# Pairing a minibinder with a strand of a Bacillales protein

An exposed β-strand poses two chemical problems for a binder: its backbone needs hydrogen-bond partners in register, and the side chains around it need complementary neighbours. The target here, a group-specific protein from Bacillales, offers a strand running from leucines and glycines to histidines and a tyrosine. All structures are computed, and the effect of each swap is inferred from a prediction of the interface rather than measured.

Target sequence: MQLLFLSLVVISNLFQPQTTPEVSTDNICAPVETSSPTLQYPVNQTKSFLDKDEFYQQLDRTIYEEYNNATFSMRQKILFKDVPDAEHTFNVKTNHANDKMDLSNHTFIHPNRQVYFLASFYQNGQEEFHKFVVIDAETKSILLGGSHYHHYDNPYQQADSQ

Starting binder, 94 residues: MESIFKKLEEVLKILLKILKKKSKGNGNASYSFKFFITEDEDEFIIKYMVDRVGERVVKIKKDSSLEEIKKKLMKDLEEILEEFEERRRRRRRR

A model of the two together, with the target as the first chain:
């Protein structure tokens, strides 16, 4: 059980460069020449990618699709470090209280990596549906996402009553 | 053909229905699901959290069917629900 949690943390730490080559000085110093090990998603700020709306129009709907009857949808081309602000903006516009997302443990993605933030909100009577996805602009890989569900209060039954 | 996001979304819909049933049909429900994906050659490594109940990690082969993904996540979500109810019992008295 604890091994699953440790493996996730270890994977994140393994992608960070070793800065103490105390065992061997001559051959271990190669990181200076090649810099740190390449991140899975390195900086790509100088590359150009499609406009947010063009990207969505060309995006395969089997990857992501806004709700058909969306009350509000949001599309942004941003840097990975700006994803927490984008999610917060989406949550504010859809009247959700939220804590800002913390990305400090996602060191395999450069903070200035270009991504698309796509989000959609649908309200159906007593139910609200939120979803968002973050897609790497270069590889089109899905990096993270989430959904929220809220059912408006119908206050008759409590778990402690039986 | 379908992306991992779409498969997760479909599994989430099914699992949320199950979670609603386990809460005895009380319509007072708000829950969230967040995930982060890394991958190697053959697998997605998905770190996820349902509401504020502890982080879980699941490895899913990239060619997994929706049913295989559903089975894997169902077991984890049942454990998460039990943990959520246990935490709720400790914080509130009947």

The binder's first strand pairs with the target from Leu143 to His151, while its amino terminus and first helix meet the target loop from Arg61 to Tyr64. Each variant is made from, and compared with, the reference, meaning the best design so far.

## The amino terminus and the first strand

If the binder is given isoleucine in place of Ser3, it is expected to bind the target less well. Serine, in the opening loop, hydrogen-bonds to the backbone of target Thr62 and Ile63. Isoleucine has no hydroxyl to offer and keeps no steady contact, and the pose shifts.

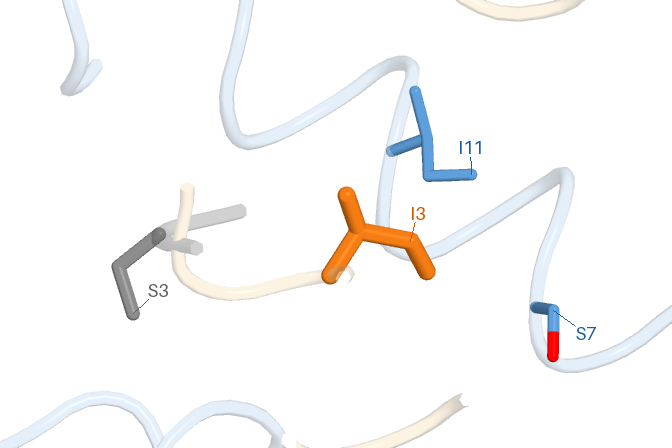
Isoleucine (orange) in place of binder Ser3 (gray), with target Ser7 and Ile11 (blue) and the old binder laid onto the new pose. Each close-up shows one of several predicted models, with close polar atoms joined by dashes; the discussion ignores those that don't recur across predictions.

With leucine in place of Asn28, the binder likely ranks below the reference. This loop asparagine only grazes target His151 to Asp153, but with leucine the binder moves and its Ala29 and Tyr31 lose their backbone pairing. Asparagine may favor a turn that positions the strand.

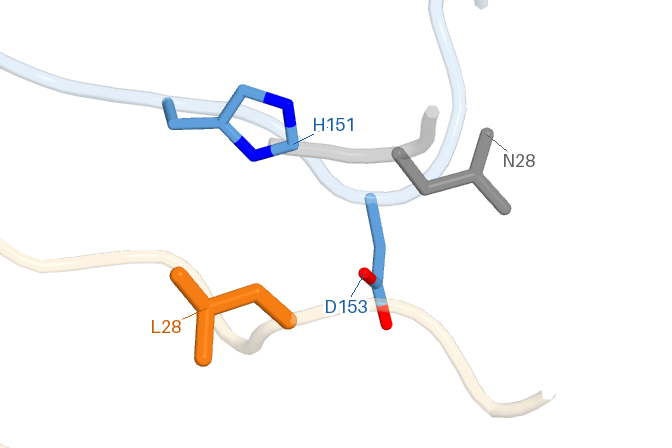
Leucine in place of binder Asn28, with target His151 and Asp153.

Our model suggests that leucine in place of Ile4 hinders recognition of the target. A glancing contact from the first helix to target Ile142 disappears, the pose shifts, and binder Phe5 and Lys6 lose some partners. Why so conservative a swap does this is unclear.

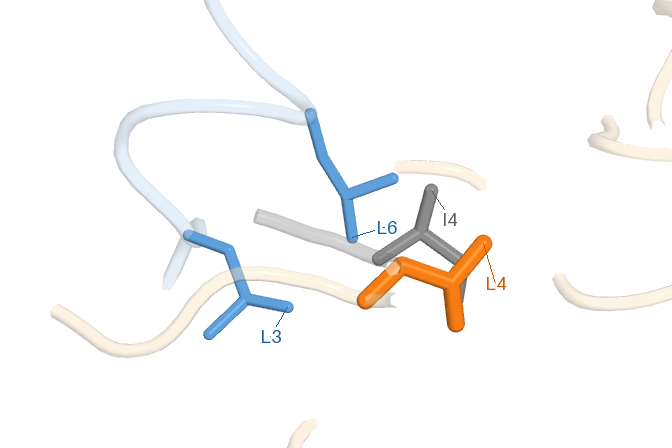
Leucine in place of binder Ile4, with target Leu3 and Leu6.

Assuming the binder acquires glutamine in place of Lys6 and glycine in place of Phe36, the complex is predicted to be less stable. Lysine engages target Arg61 through Tyr64, whereas glutamine retains only Thr62. Glycine removes the ring that rests against target Leu103, His106 and Leu144. Either loss could be responsible.

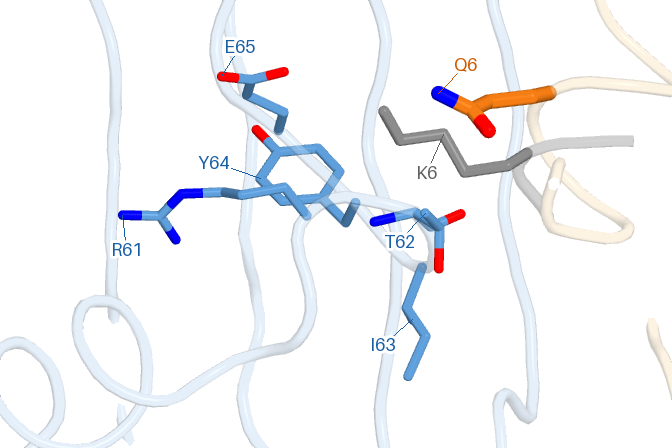
Glutamine in place of binder Lys6, with target Arg61 to Glu65.

For the variant with serine in place of Ala29 and tyrosine in place of Phe36, the prediction is weaker binding. In a shifted pose, position 29 loses its backbone bond to target His151, and the more polar ring at 36 trades target Leu103 and His106 for Phe132. The two effects cannot be separated here.

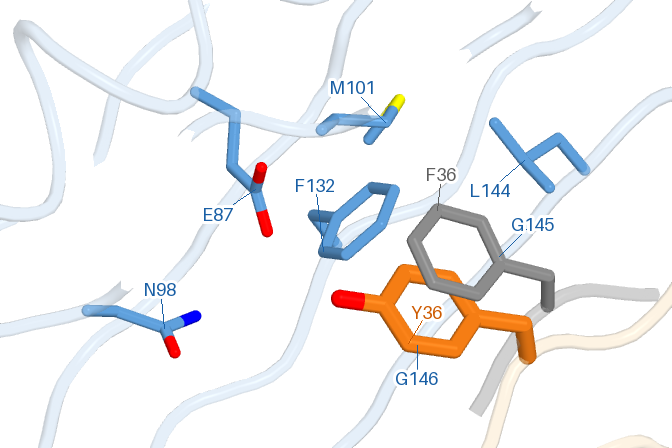
Tyrosine in place of binder Phe36, with target Met101, Phe132 and Leu144.

## The first strand and the strands beyond it

If the binder is given lysine in place of Thr38, it is predicted to bind better. Both residues lie against target Phe108, whose ring may suit lysine's long, positively charged side chain. The pose also adjusts, and binder Ser32 now hydrogen-bonds to target His148. This variant becomes the reference.

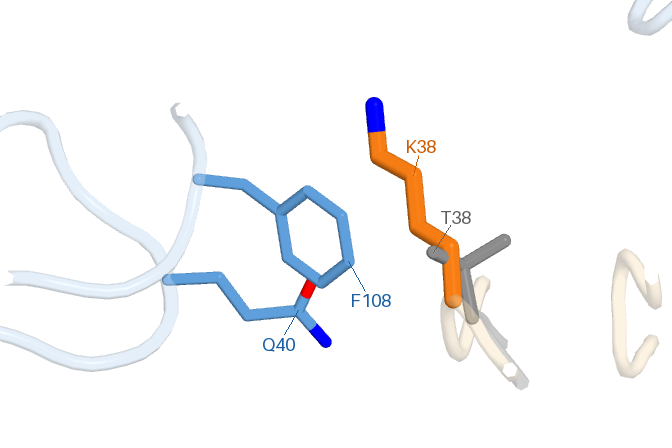
Lysine in place of binder Thr38, with target Gln40 and Phe108.

With aspartate in place of Phe33 and isoleucine in place of Lys38, the binder likely ranks far below the reference. The old residues pair with target Ser147 and touch Phe108, respectively, but the variant cannot be placed reliably enough to read its contacts. Aspartate's poor fit to strands is one possible cause.

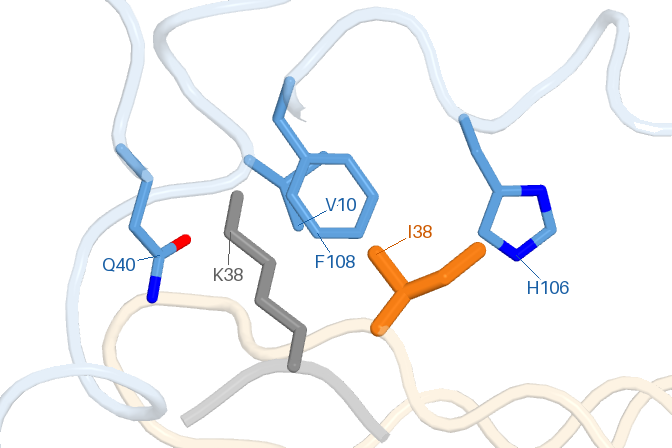
Isoleucine in place of binder Lys38, with target Gln40, His106 and Phe108.

Our model suggests that isoleucine in place of Val57, together with glutamine in place of Lys59, leaves recognition about the same. These third-strand positions make no lasting target contact before or after, and the reference stands.

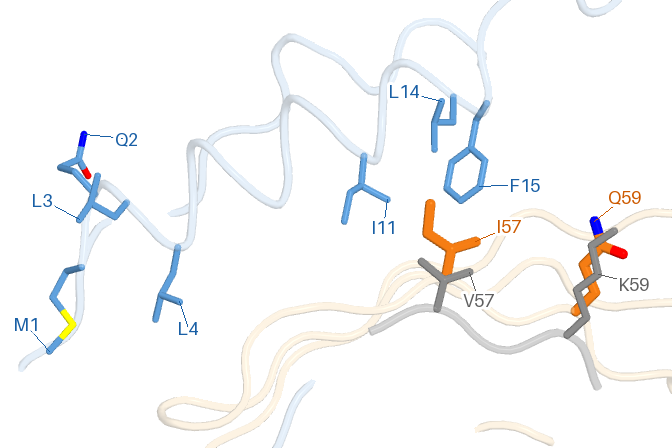
Isoleucine and glutamine in place of binder Val57 and Lys59, with target Met1 to Leu4, Ile11, Leu14 and Phe15.

Assuming the binder acquires tyrosine in place of Lys59, the complex is expected to be about as stable as before. The ring finds no steady partner on the target either, and it is not kept.

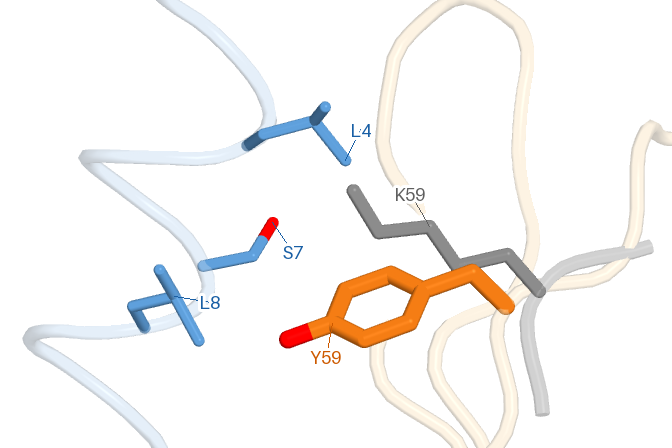
Tyrosine in place of binder Lys59, with target Leu4, Ser7 and Leu8.

For the variant with threonine in place of Ser32 and arginine in place of Met49, the prediction is stronger binding. Threonine preserves the hydrogen bond to target His148, and its branched side chain may steady the strand. Position 49, in the second strand, has no persistent target contact with either residue. The contacts do not single out either swap, and both join Lys38 in the new reference.

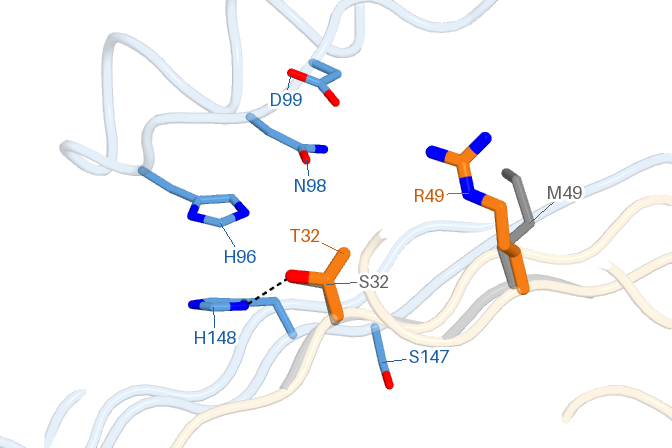
Threonine and arginine in place of binder Ser32 and Met49, with target His96, Asn98, Asp99, Ser147 and His148.

## Aromatic contacts and the opening loop

If the binder is given leucine in place of Phe5 and tryptophan in place of Ser30, it is expected to bind far worse. Phenylalanine nestles among target Tyr64, Lys131 and Val133, while the smaller leucine meets Ile142 instead, and binder Ser3 and Lys6 lose hydrogen bonds to the target loop. Tryptophan keeps target His150 and adds His148. The losses cluster around position 5, although tryptophan may contribute.

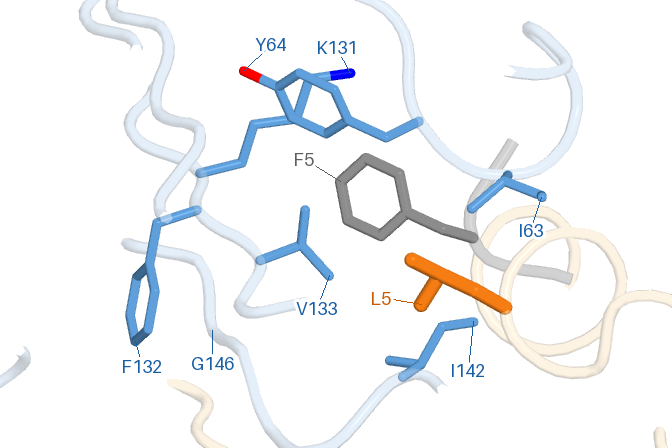
Leucine in place of binder Phe5, with target Tyr64, Lys131, Val133 and Ile142.

With methionine in place of Phe36 and glutamate in place of Lys47, the binder likely ranks below the reference. The ring spans target Met101, His106 and Leu144, of which flexible methionine retains only His106. Glutamate gives up a faint contact between the second strand and target Asn105. Poorer packing is a plausible cause, but so is the reversed charge.

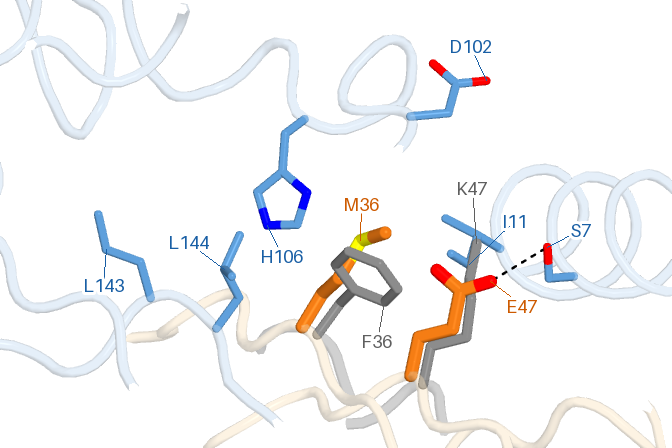
Methionine and glutamate in place of binder Phe36 and Lys47, with target Asp102, His106, Leu143 and Leu144.

Our model suggests that tyrosine in place of Phe5 has little effect on recognition. The ring still meets target Tyr64 and Val133, though no longer Lys131, so the site appears to tolerate an added hydroxyl. The reference keeps phenylalanine.

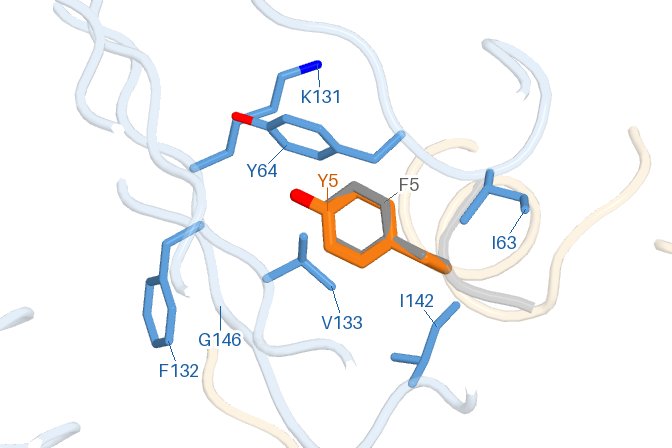
Tyrosine in place of binder Phe5, with target Tyr64, Lys131 and Val133.

Assuming the binder acquires glutamate in place of Met1, the modelled complex is about as stable as before. A slight touch on target Thr62 becomes a hydrogen bond from the binder's backbone, perhaps worth little at a mobile chain end. The swap is not carried forward.

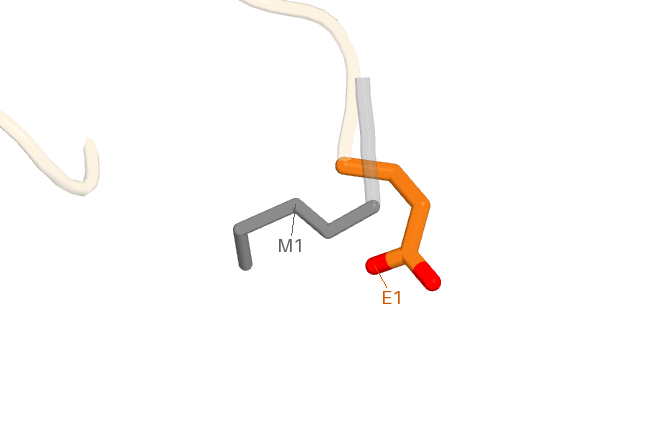
Glutamate in place of binder Met1, with no target residue near enough to draw.

## The paired backbone

For the variant with aspartate in place of Glu2 and methionine in place of Ile37, the prediction is weaker binding. Position 2 still brushes target Thr62, and position 37 still touches Ile142 and pairs with Leu143, so local contacts do not explain the result. Further away, binder Phe5 and Lys6 both lose target Tyr64, which either swap might cause.

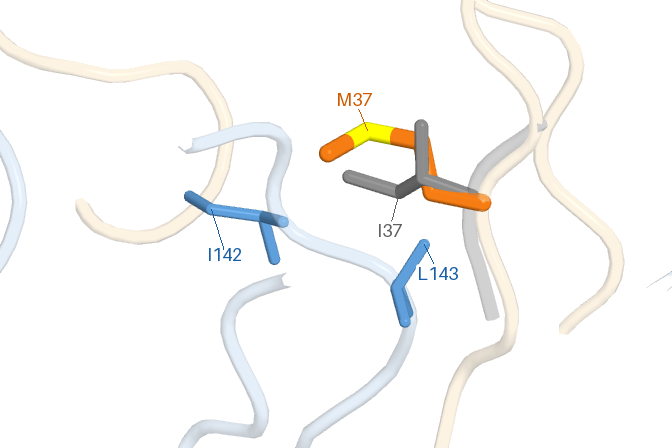
Methionine in place of binder Ile37, with target Ile142 and Leu143.

If the binder is given asparagine in place of Phe35 and tyrosine in place of Lys38, it is predicted to bind far worse. Phenylalanine covers target Ile142 and Leu144 to Gly146, where the glycines presumably leave room for a ring. Polar asparagine pairs with target Ser147 instead of Gly145, which passes to binder Ile37, suggesting that the strand slips by two residues. Position 38 leaves target Phe108 for His106 and Leu144. Either swap could drive the slip.

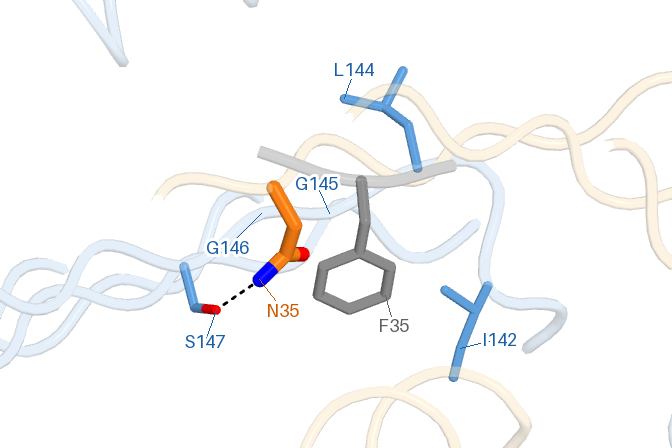
Asparagine in place of binder Phe35, with target Ile142 and Leu144 to Ser147.

With serine in place of Ala29, this time alone, the binder likely ranks below the reference. The backbone bond to target His151 survives, but binder Asn28 loses target His150 and binder Lys6 loses target Ile63. The hydroxyl may unsettle the entry to the strand, though the contacts give no clear mechanism.

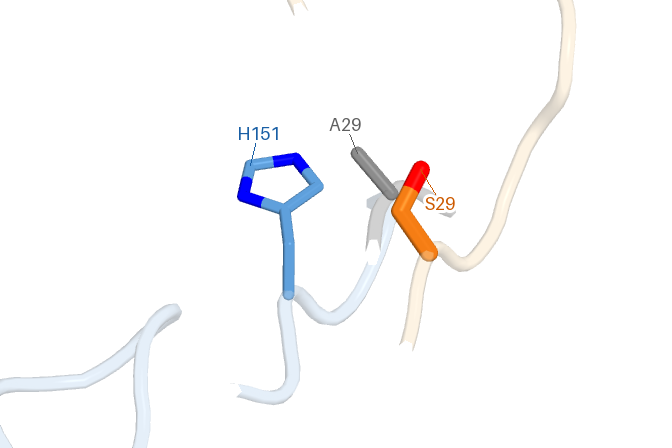
Serine in place of binder Ala29, with target His151.

## The interface as a whole

The best design carries threonine in place of Ser32, lysine in place of Thr38 and arginine in place of Met49. It is predicted to bind far better than the starting design, through a confidently modelled interface.

Final sequence: MESIFKKLEEVLKILLKILKKKSKGNGNASYTFKFFIKEDEDEFIIKYRVDRVGERVVKIKKDSSLEEIKKKLMKDLEEILEEFEERRRRRRRR

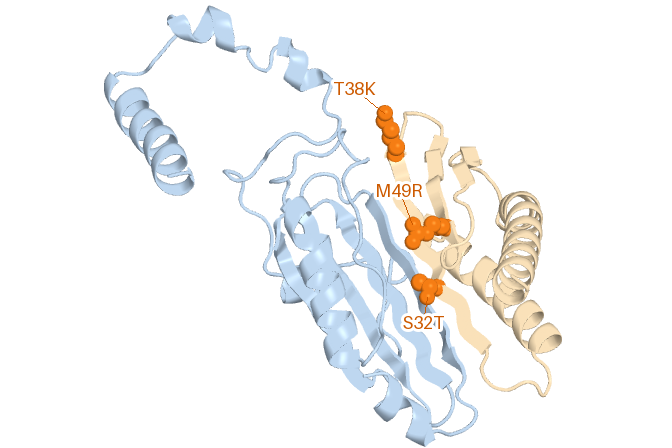
The final complex, with the target pale blue, the binder pale orange and the side chains changed from the start as orange spheres.

The predictions favor a binder strand paired in register from Ala29 to Ile37, with Phe35 over the target's glycines and Phe36 against its Met101, His106 and Leu144. They favor lysine at 38 beside target Phe108, and threonine at 32 together with arginine at 49. Near the amino terminus, they support a small hydrogen-bonding residue at 3, isoleucine at 4, an aromatic ring at 5 and probably lysine at 6. Salt bridges from binder Glu9, Lys20, Lys34 and Arg52 to target Lys131, Glu127, Glu87 and Asp99, respectively, also appear, although no variant tests them.

The predictions disfavor isoleucine at 3, leucine at 4 or 28, and serine at 29, so even lightly touching positions deserve care. On the evidence of paired swaps only, they also disfavor polar residues at 33 and 35, methionine at 37, loss of the ring at 5 and replacement of Phe36.